The target is a transcription elongation factor of the GreA/GreB family; the sequence used here may be a single domain of it.

Target: MTKAHLLALILARLEANLALARHAAQTAHEAATHEENIAENKYDTLGLEAAYLAAGQARRVEEIRRALSLYQNLQLRPFDAGRGIQLTALVRLVDGQDEEQTLFLGPDAAGLKVQDGDRPVMVITPHSPLGQRLLGRGEGDEIELTLAGVRQRYEVLQVS
Starting binder, a 90-residue minibinder: DEEEEDEDEEDEEEMDEEAQEYLQKLKERIKILKKMLKRISKHNKDDEEVKPLEEILKQMIKQLYQELKAEFFFPEDYLEILLEEEDDEQ

The predicted pose of the binder on its target:
Amino acid sequence: MTKAHLLALILARLEANLALARHAAQTAHEAATHEENIAENKYDTLGLEAAYLAAGQARRVEEIRRALSLYQNLQLRPFDAGRGIQLTALVRLVDGQDEEQTLFLGPDAAGLKVQDGDRPVMVITPHSPLGQRLLGRGEGDEIELTLAGVRQRYEVLQVS
Amino acid sequence: DEEEEDEDEEDEEEMDEEAQEYLQKLKERIKILKKMLKRISKHNKDDEEVKPLEEILKQMIKQLYQELKAEFFFPEDYLEILLEEEDDEQ
């Protein structure tokens, strides 16, 4: 998988997610403003909950639009061992159970997953706990962090 | 980003504190959505207007789980334990 192909998959997934979030925001908004819910008063909290969901989905729409803009303008960088892992790195890690994961260090959209054939790739960001620890590292380095009492160790197998 | 700035750790505290704050924000959002889903599911006996909201809630929770997995890499077992301690037995 090339990083250019990966970027195309990310953009496509973000556009699909945007369409879904827009539809969800509209659906929740219509539920929040439905006069029969108000008149029946049978579900007093349903209108409030629908309004909360509409606001949440509207925020998600804006988050996805921001992510799209960042990825559309993203310049992919080849890995430079002298600088270590930086934005746009594609990183393969292994944990203490020999489970491997492939991560793309992107500017936004943490948790987004794309699949190229058999290879799942997950987006992480540099401001996340793992992302911060990866910045500047190289192949063979070990990464350690402790979160919520859970100690996590990874080894960097490959970077591109 | 507010009153969670107590420092109760040592030299590694700054990284753990930022990580803990982010984790806590995600946990809180998931907790709110799960409680809302439980309430809406109880009232689902009438409903055509409720089912679309349930689906939106489920998708929002799924998206936040994916974000947690991406940022923290907890095993699935730990994620469920971590999120259920908010449900408390209390």

The structures are predicted, and each effect on binding is likewise a computational call, based on how a structure prediction model scored the interface; nothing here is measured.

The first mutant carries two changes, D16→N in the loop before binder helix 1 and R39→I within that helix. Predicted binding is greatly reduced, and the starting design remains the incumbent. There, binder D16 packs against target T146, and binder R39 forms a salt bridge with target E49. With both changes in place the model finds no pose it trusts, so no new contacts can be read. Isoleucine cannot pair with an acid, which may be part of the problem, but the two changes are not separated.

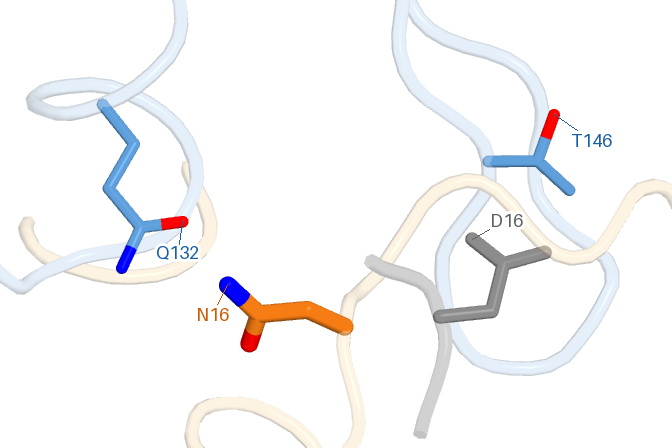
Close-up of D16→N near target residues Q132 and T146, with the old side chain in gray, the new one in orange and the target in blue. In every panel, a dashed line is a polar contact in that particular model; the discussion ignores those that don't recur across predictions.

The next mutant has a single change, E49→D, near the start of binder helix 2. Predicted binding is essentially unchanged, and the incumbent stays. Binder E49 packs against target H34 and hydrogen-bonds to it. The shorter D49 loses that contact and sits close to target E36, another acid. Since the score holds, the contact with H34 is probably not critical to the modelled interaction.

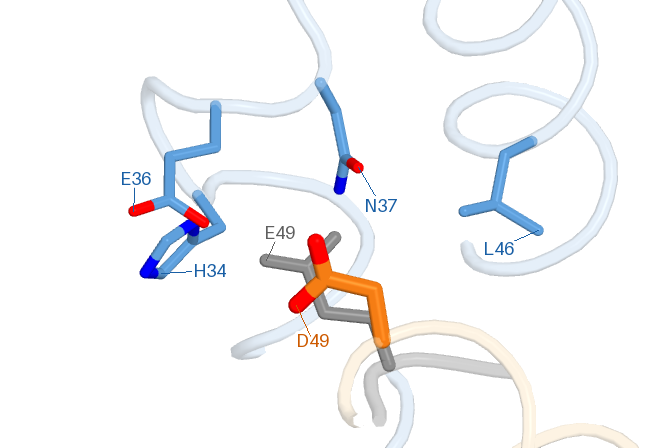
Close-up of E49→D, with target residues H34, E36, N37 and L46.

In the following mutant the change is I40→V, on binder helix 1. The mutant scores level with the incumbent, which is kept. I40 packs on target L46 and E49, and V40 touches the same two residues. Valine is slightly smaller but just as nonpolar, which likely explains why the swap is tolerated. Some contacts made by binder A19 and E71 disappear elsewhere, without a visible cost.

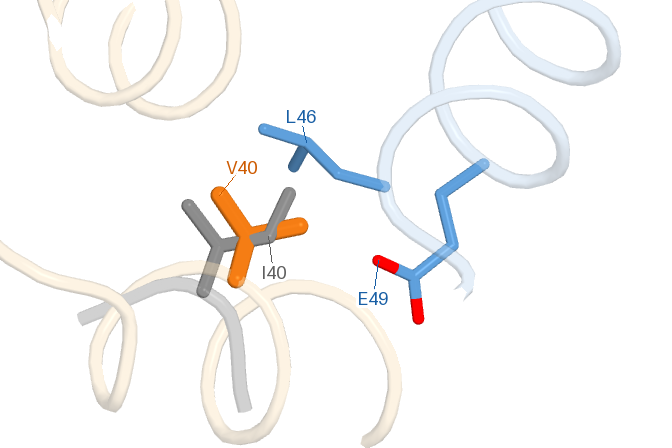
Close-up of I40→V, with target residues L46 and E49.

F72→R comes next, near the end of binder helix 2. The modelled interaction gets weaker, and the incumbent stays. F72 packs on target P129 and L147, while its backbone hydrogen-bonds to target Q152. R72 keeps the backbone bond and adds hydrogen bonds to target Q101 and Y154, plus packing on L130, but it gives up P129 and L147. Neighboring binder F73 also loses target Q101 and L103. The new polar contacts apparently do not repay the lost nonpolar packing.

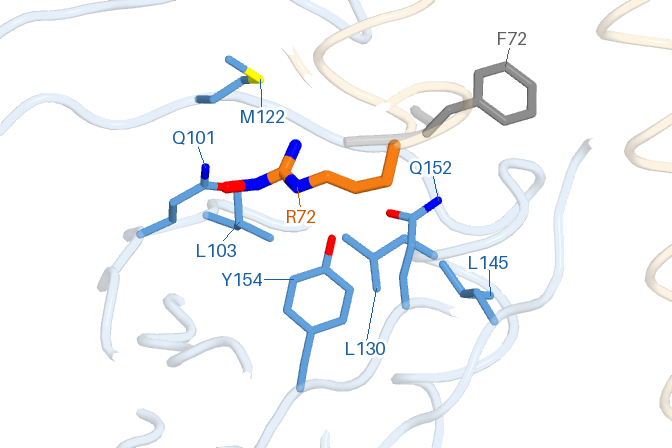
Close-up of F72→R, with target residues Q101, L103, M122, L130, L145, Q152 and Y154.

Another mutant pairs L33→F on binder helix 1 with Q66→G on helix 2. It scores below the incumbent, which is retained. L33 makes only slight contact with target Y52 and L53, whereas F33 packs properly on Y52. Position 66 grazes target G111 both before and after. Meanwhile binder E49 lets go of target H34, and binder I56 loses target A28. The bulkier ring may disturb the neighboring packing, though glycine could also contribute, and this mutant cannot tell them apart.

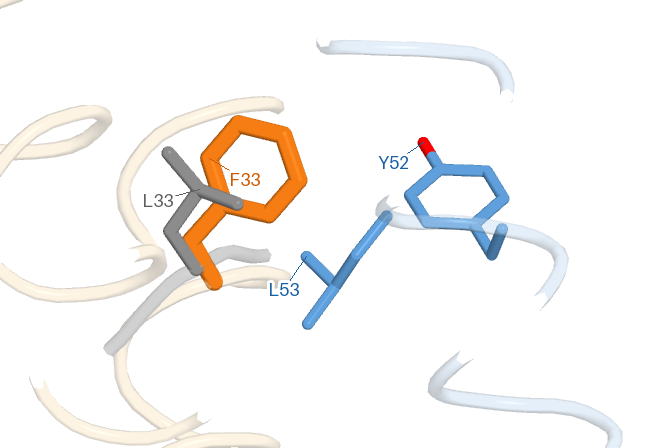
Close-up of L33→F, with target residues Y52 and L53.

I56→L and Q63→E, both on binder helix 2, are combined in the next mutant. Predicted binding is reduced, and the incumbent remains. I56 packs on target A24, T27, A28, L53 and Q57; L56 keeps only L53 and Q57. Binder Q63 packs on target R60, and E63 turns that contact into a salt bridge. An added charge pair therefore coincides with a poorer score, perhaps because the nonpolar contact around position 56 shrinks. The pair leaves the blame shared.

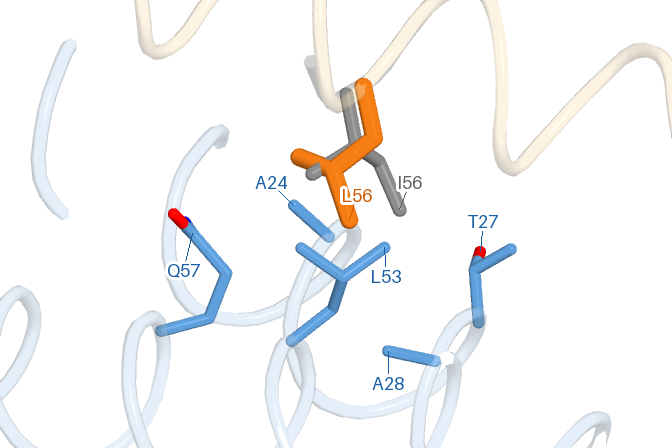
Close-up of I56→L, with target residues A24, T27, A28, L53 and Q57.

The next mutant changes position 56 again, this time as I56→T, together with E49→L. It too scores below the incumbent, which is carried on. L49 exchanges the hydrogen bond to target H34 for packing on target A31 and H34. T56 retains only target Q57 out of the five residues that I56 touches. Threonine is smaller and more polar than isoleucine, so it probably fills this nonpolar site less well, but the effect of E49→L is not isolated.

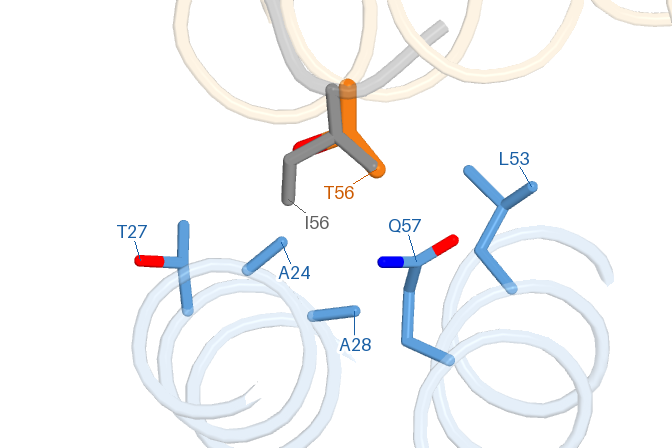
Close-up of I56→T, with target residues A24, T27, A28, L53 and Q57.

F73→Y sits in the loop just after binder helix 2. Predicted binding is about the same, so the incumbent stays. F73 packs on target Q101, L103, M122, L130 and Y154, and Y73 packs on all five as well. Tyrosine keeps the aromatic ring and adds a hydroxyl, which this site seems to accept. Losses at binder M15, A19 and E49 do not move the score noticeably.

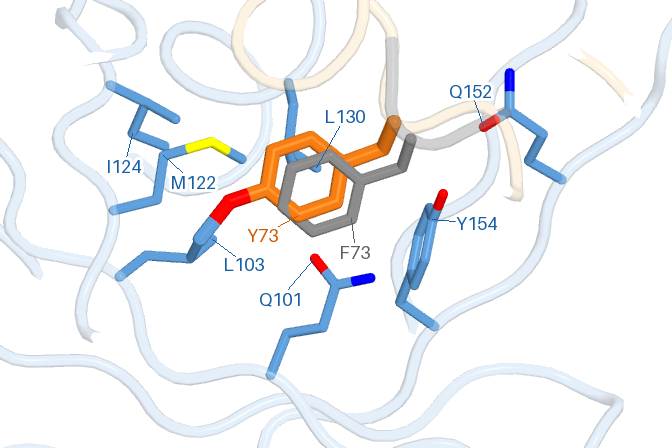
Close-up of F73→Y, with target residues Q101, L103, M122, I124, L130, Q152 and Y154.

Two changes on binder helix 2, L53→Y and K69→V, make up the next mutant. The modelled interaction gets weaker, and the incumbent is kept. Binder L53 packs on target A28, A31, L46, A50 and L53, but Y53 holds on to A31 alone, and the predicted placement of the binder shifts. Position 69 only grazes target M122 in either form. The larger, partly polar tyrosine is a likely poor fit among these small and nonpolar residues, although K69→V is not ruled out.

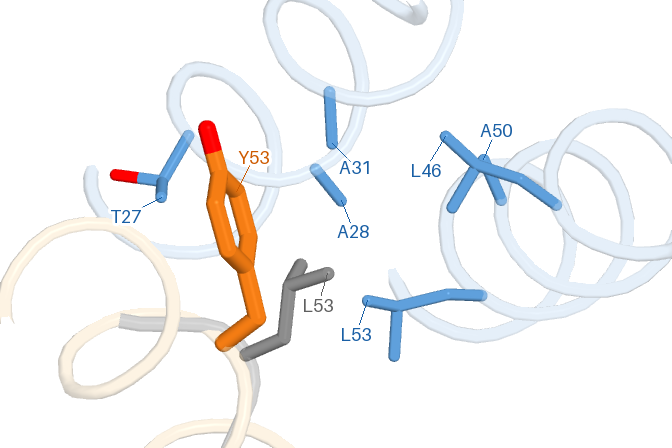
Close-up of L53→Y, with target residues T27, A28, A31, L46, A50 and L53.

I56→L now appears alone, on binder helix 2. Predicted binding falls far below that of the incumbent, which stays. L56 still packs on target A24, A28, L53 and Q57, losing only T27 from the original set. Elsewhere, binder M15 moves from target R133 to L147, and binder A19 and E49 lose contacts. Leucine is as nonpolar as isoleucine but differently branched, so shape may matter here; even so, the contacts do not account for so large a drop.

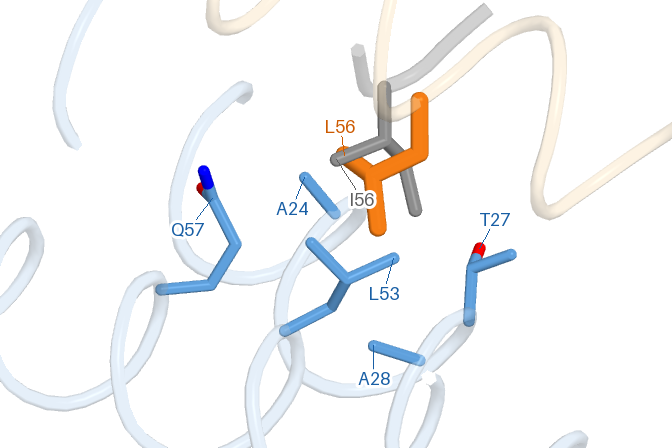
Close-up of I56→L as a single change, with target residues A24, T27, A28, L53 and Q57.

D46→E lies in the loop between binder helices 1 and 2. Predicted binding is unchanged within the model's resolution, and the incumbent remains. Neither D46 nor E46 has a lasting contact with the target, and the acidic charge is preserved, so a flat result is unsurprising. The model does redraw some distant contacts: binder F73 gains a backbone hydrogen bond to target Q152, while M15 and A19 lose theirs.

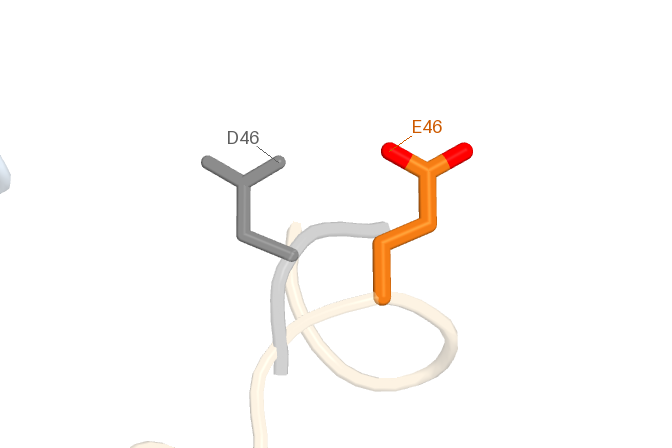
Close-up of D46→E, with the old binder laid onto the new pose and no target residue close enough to be drawn.

The next mutant has one change, L57→A, on binder helix 2. Predicted binding is greatly improved, and this mutant becomes the incumbent. Both L57 and the much smaller A57 pack on target L53. Around them, binder H43 gains target L46, binder M60 gains target G56, and the backbone of binder F73 bonds to target Q152, while M15 and A19 lose contacts. A smaller side chain may let the helix settle better, but the contacts alone do not explain a gain of this size.

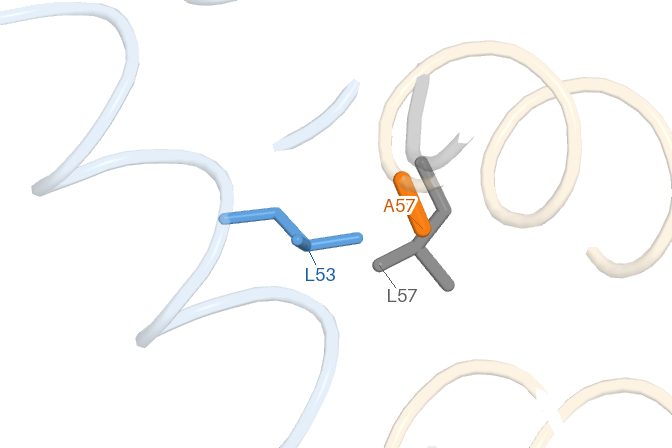
Close-up of L57→A, with target residue L53.

On top of L57→A, a further mutant adds A19→Q and M36→V, both on binder helix 1. Predicted binding is improved again, and all three changes now define the incumbent. A19 merely grazes target P129; Q19 packs on it and hydrogen-bonds to target Q132 and to the backbone of target H127. V36 keeps M36's contacts with target E49, Y52 and L53. Binder E14 also gains a salt bridge with target R133 and packing on L145 and T146. The polar reach of glutamine plausibly helps, but the two changes are not tested apart.

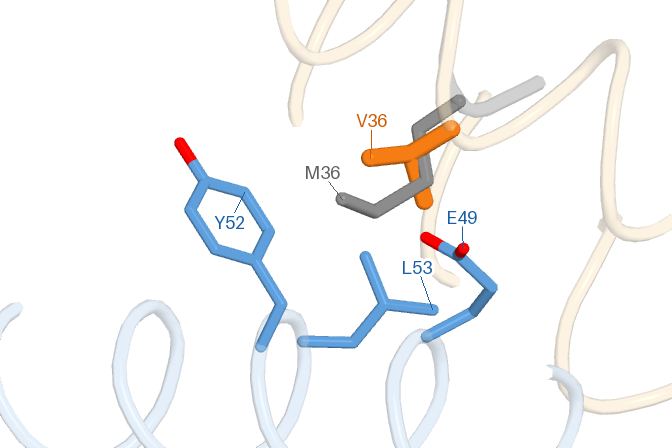
Close-up of M36→V, with target residues E49, Y52 and L53.

Y78→F is a change on binder helix 3. It scores about level with the incumbent, which is kept. The side chain of Y78 hydrogen-bonds to the backbone of target A148 and packs on target V150. F78 has no hydroxyl, so it loses the bond but keeps the packing. That hydrogen bond therefore seems to add little to the predicted binding.

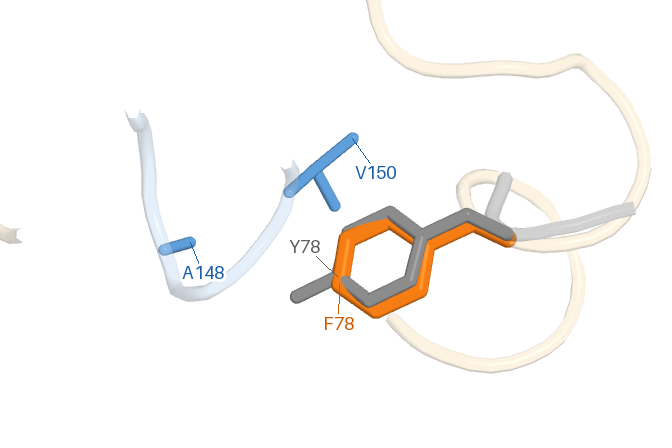
Close-up of Y78→F, with target residues A148 and V150.

The next mutant carries K62→E, on binder helix 2. Predicted binding is unchanged, and the incumbent stays. Neither side chain makes a steady contact with the target, so even a reversal of charge has little to act on. New hydrogen bonds appear elsewhere, from binder H43 to target D44 and from binder Q66 to target K113, with no visible benefit.

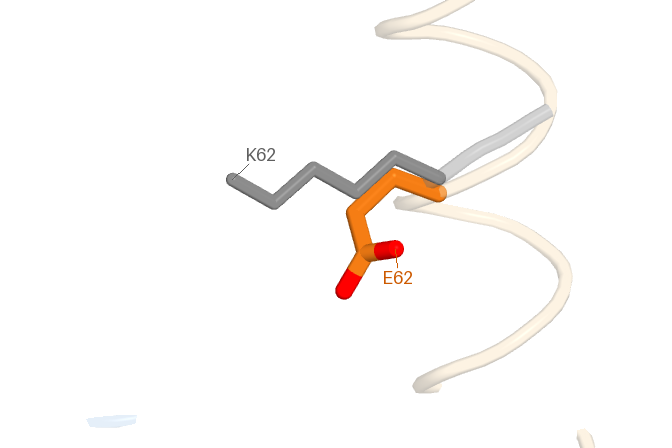
Close-up of K62→E, with no target residue close enough to be drawn.

I32→T on binder helix 1 is then combined with Y78→E on helix 3. The mutant scores about the same as the incumbent, which is retained. Both I32 and T32 pack on target Y52. E78 drops the hydrogen bond to the backbone of target A148 but still packs on V150, much as phenylalanine does. Both sites look tolerant, at least as a pair, presumably because the main packing contacts survive.

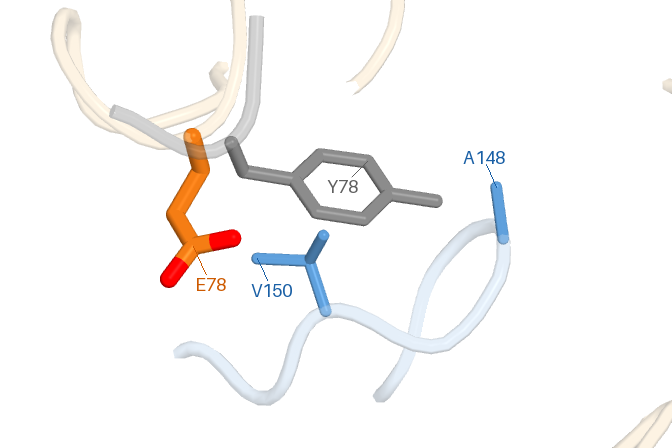
Close-up of Y78→E, with target residues A148 and V150.

Q66→V is a single change on binder helix 2. Predicted binding is again about the same, leaving the incumbent in place. Q66 only grazes target G111, and V66 packs on it more fully. In exchange, binder Q63 loses its hydrogen bond to target R60, and binder E71 loses target A110. Glycine offers no side chain to grip, which may be why extra nonpolar surface here brings no gain.

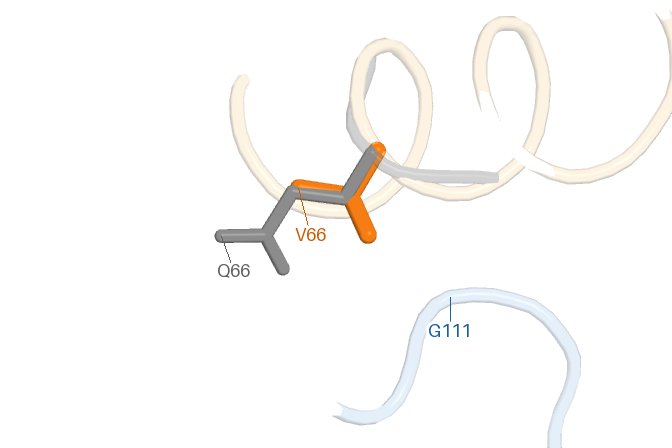
Close-up of Q66→V, with target residue G111.

The best design overall is the incumbent with A19→Q, M36→V and L57→A. Its predicted binding is far above that of the starting binder, and the model is confident in its interface.

Final binder: DEEEEDEDEEDEEEMDEEQQEYLQKLKERIKILKKVLKRISKHNKDDEEVKPLEEIAKQMIKQLYQELKAEFFFPEDYLEILLEEEDDEQ

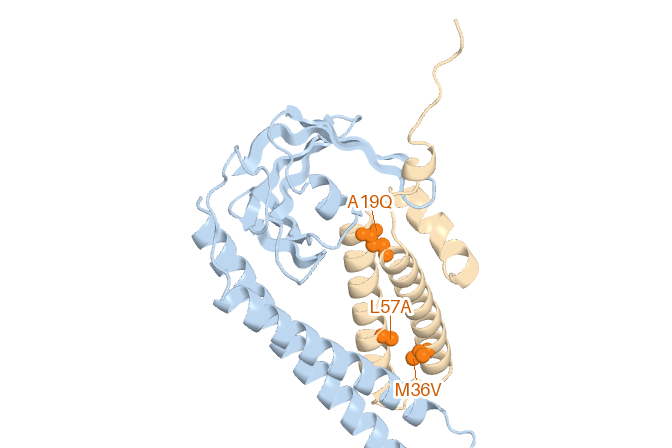
The whole final complex, with the target in pale blue, the binder in pale orange and the side chains that differ from the start as orange spheres.

Taken together, the predictions favor a binder whose second helix lays nonpolar side chains along target A24, T27, A28, A31, L46, A50 and L53. Position 56 is the most demanding: isoleucine is preferred, leucine alone costs a great deal, and threonine does poorly in a paired mutant. Position 53 appears to want leucine, since tyrosine loses most of its contacts, though that test includes K69→V. Position 57 favors small alanine over leucine.

Where helix 2 ends, the predictions favor an aromatic residue at 72, against target P129 and L147, and disfavor arginine. Position 73 accepts phenylalanine or tyrosine among target Q101, L103, M122 and L130.

On helix 1, isoleucine or valine serves at 40. Arginine at 39 suits target E49 by charge, and its replacement by isoleucine is best avoided, though D16→N clouds that evidence. Leucine at 33 looks safer than phenylalanine, with similar doubt from Q66→G. Glutamine at 19 and valine at 36 are favored as a pair, the glutamine offering polar contacts to target H127 and Q132.

Other positions are more forgiving. Aspartate does as well as glutamate at 49, and 46 and 62 lie away from the target. Valine at 66 is neutral, as is phenylalanine at 78; glutamate at 78 also passes, alongside I32→T. The main things to avoid are polar or poorly fitting side chains in the nonpolar core, and the assumption that an extra hydrogen bond or salt bridge will make up for lost packing.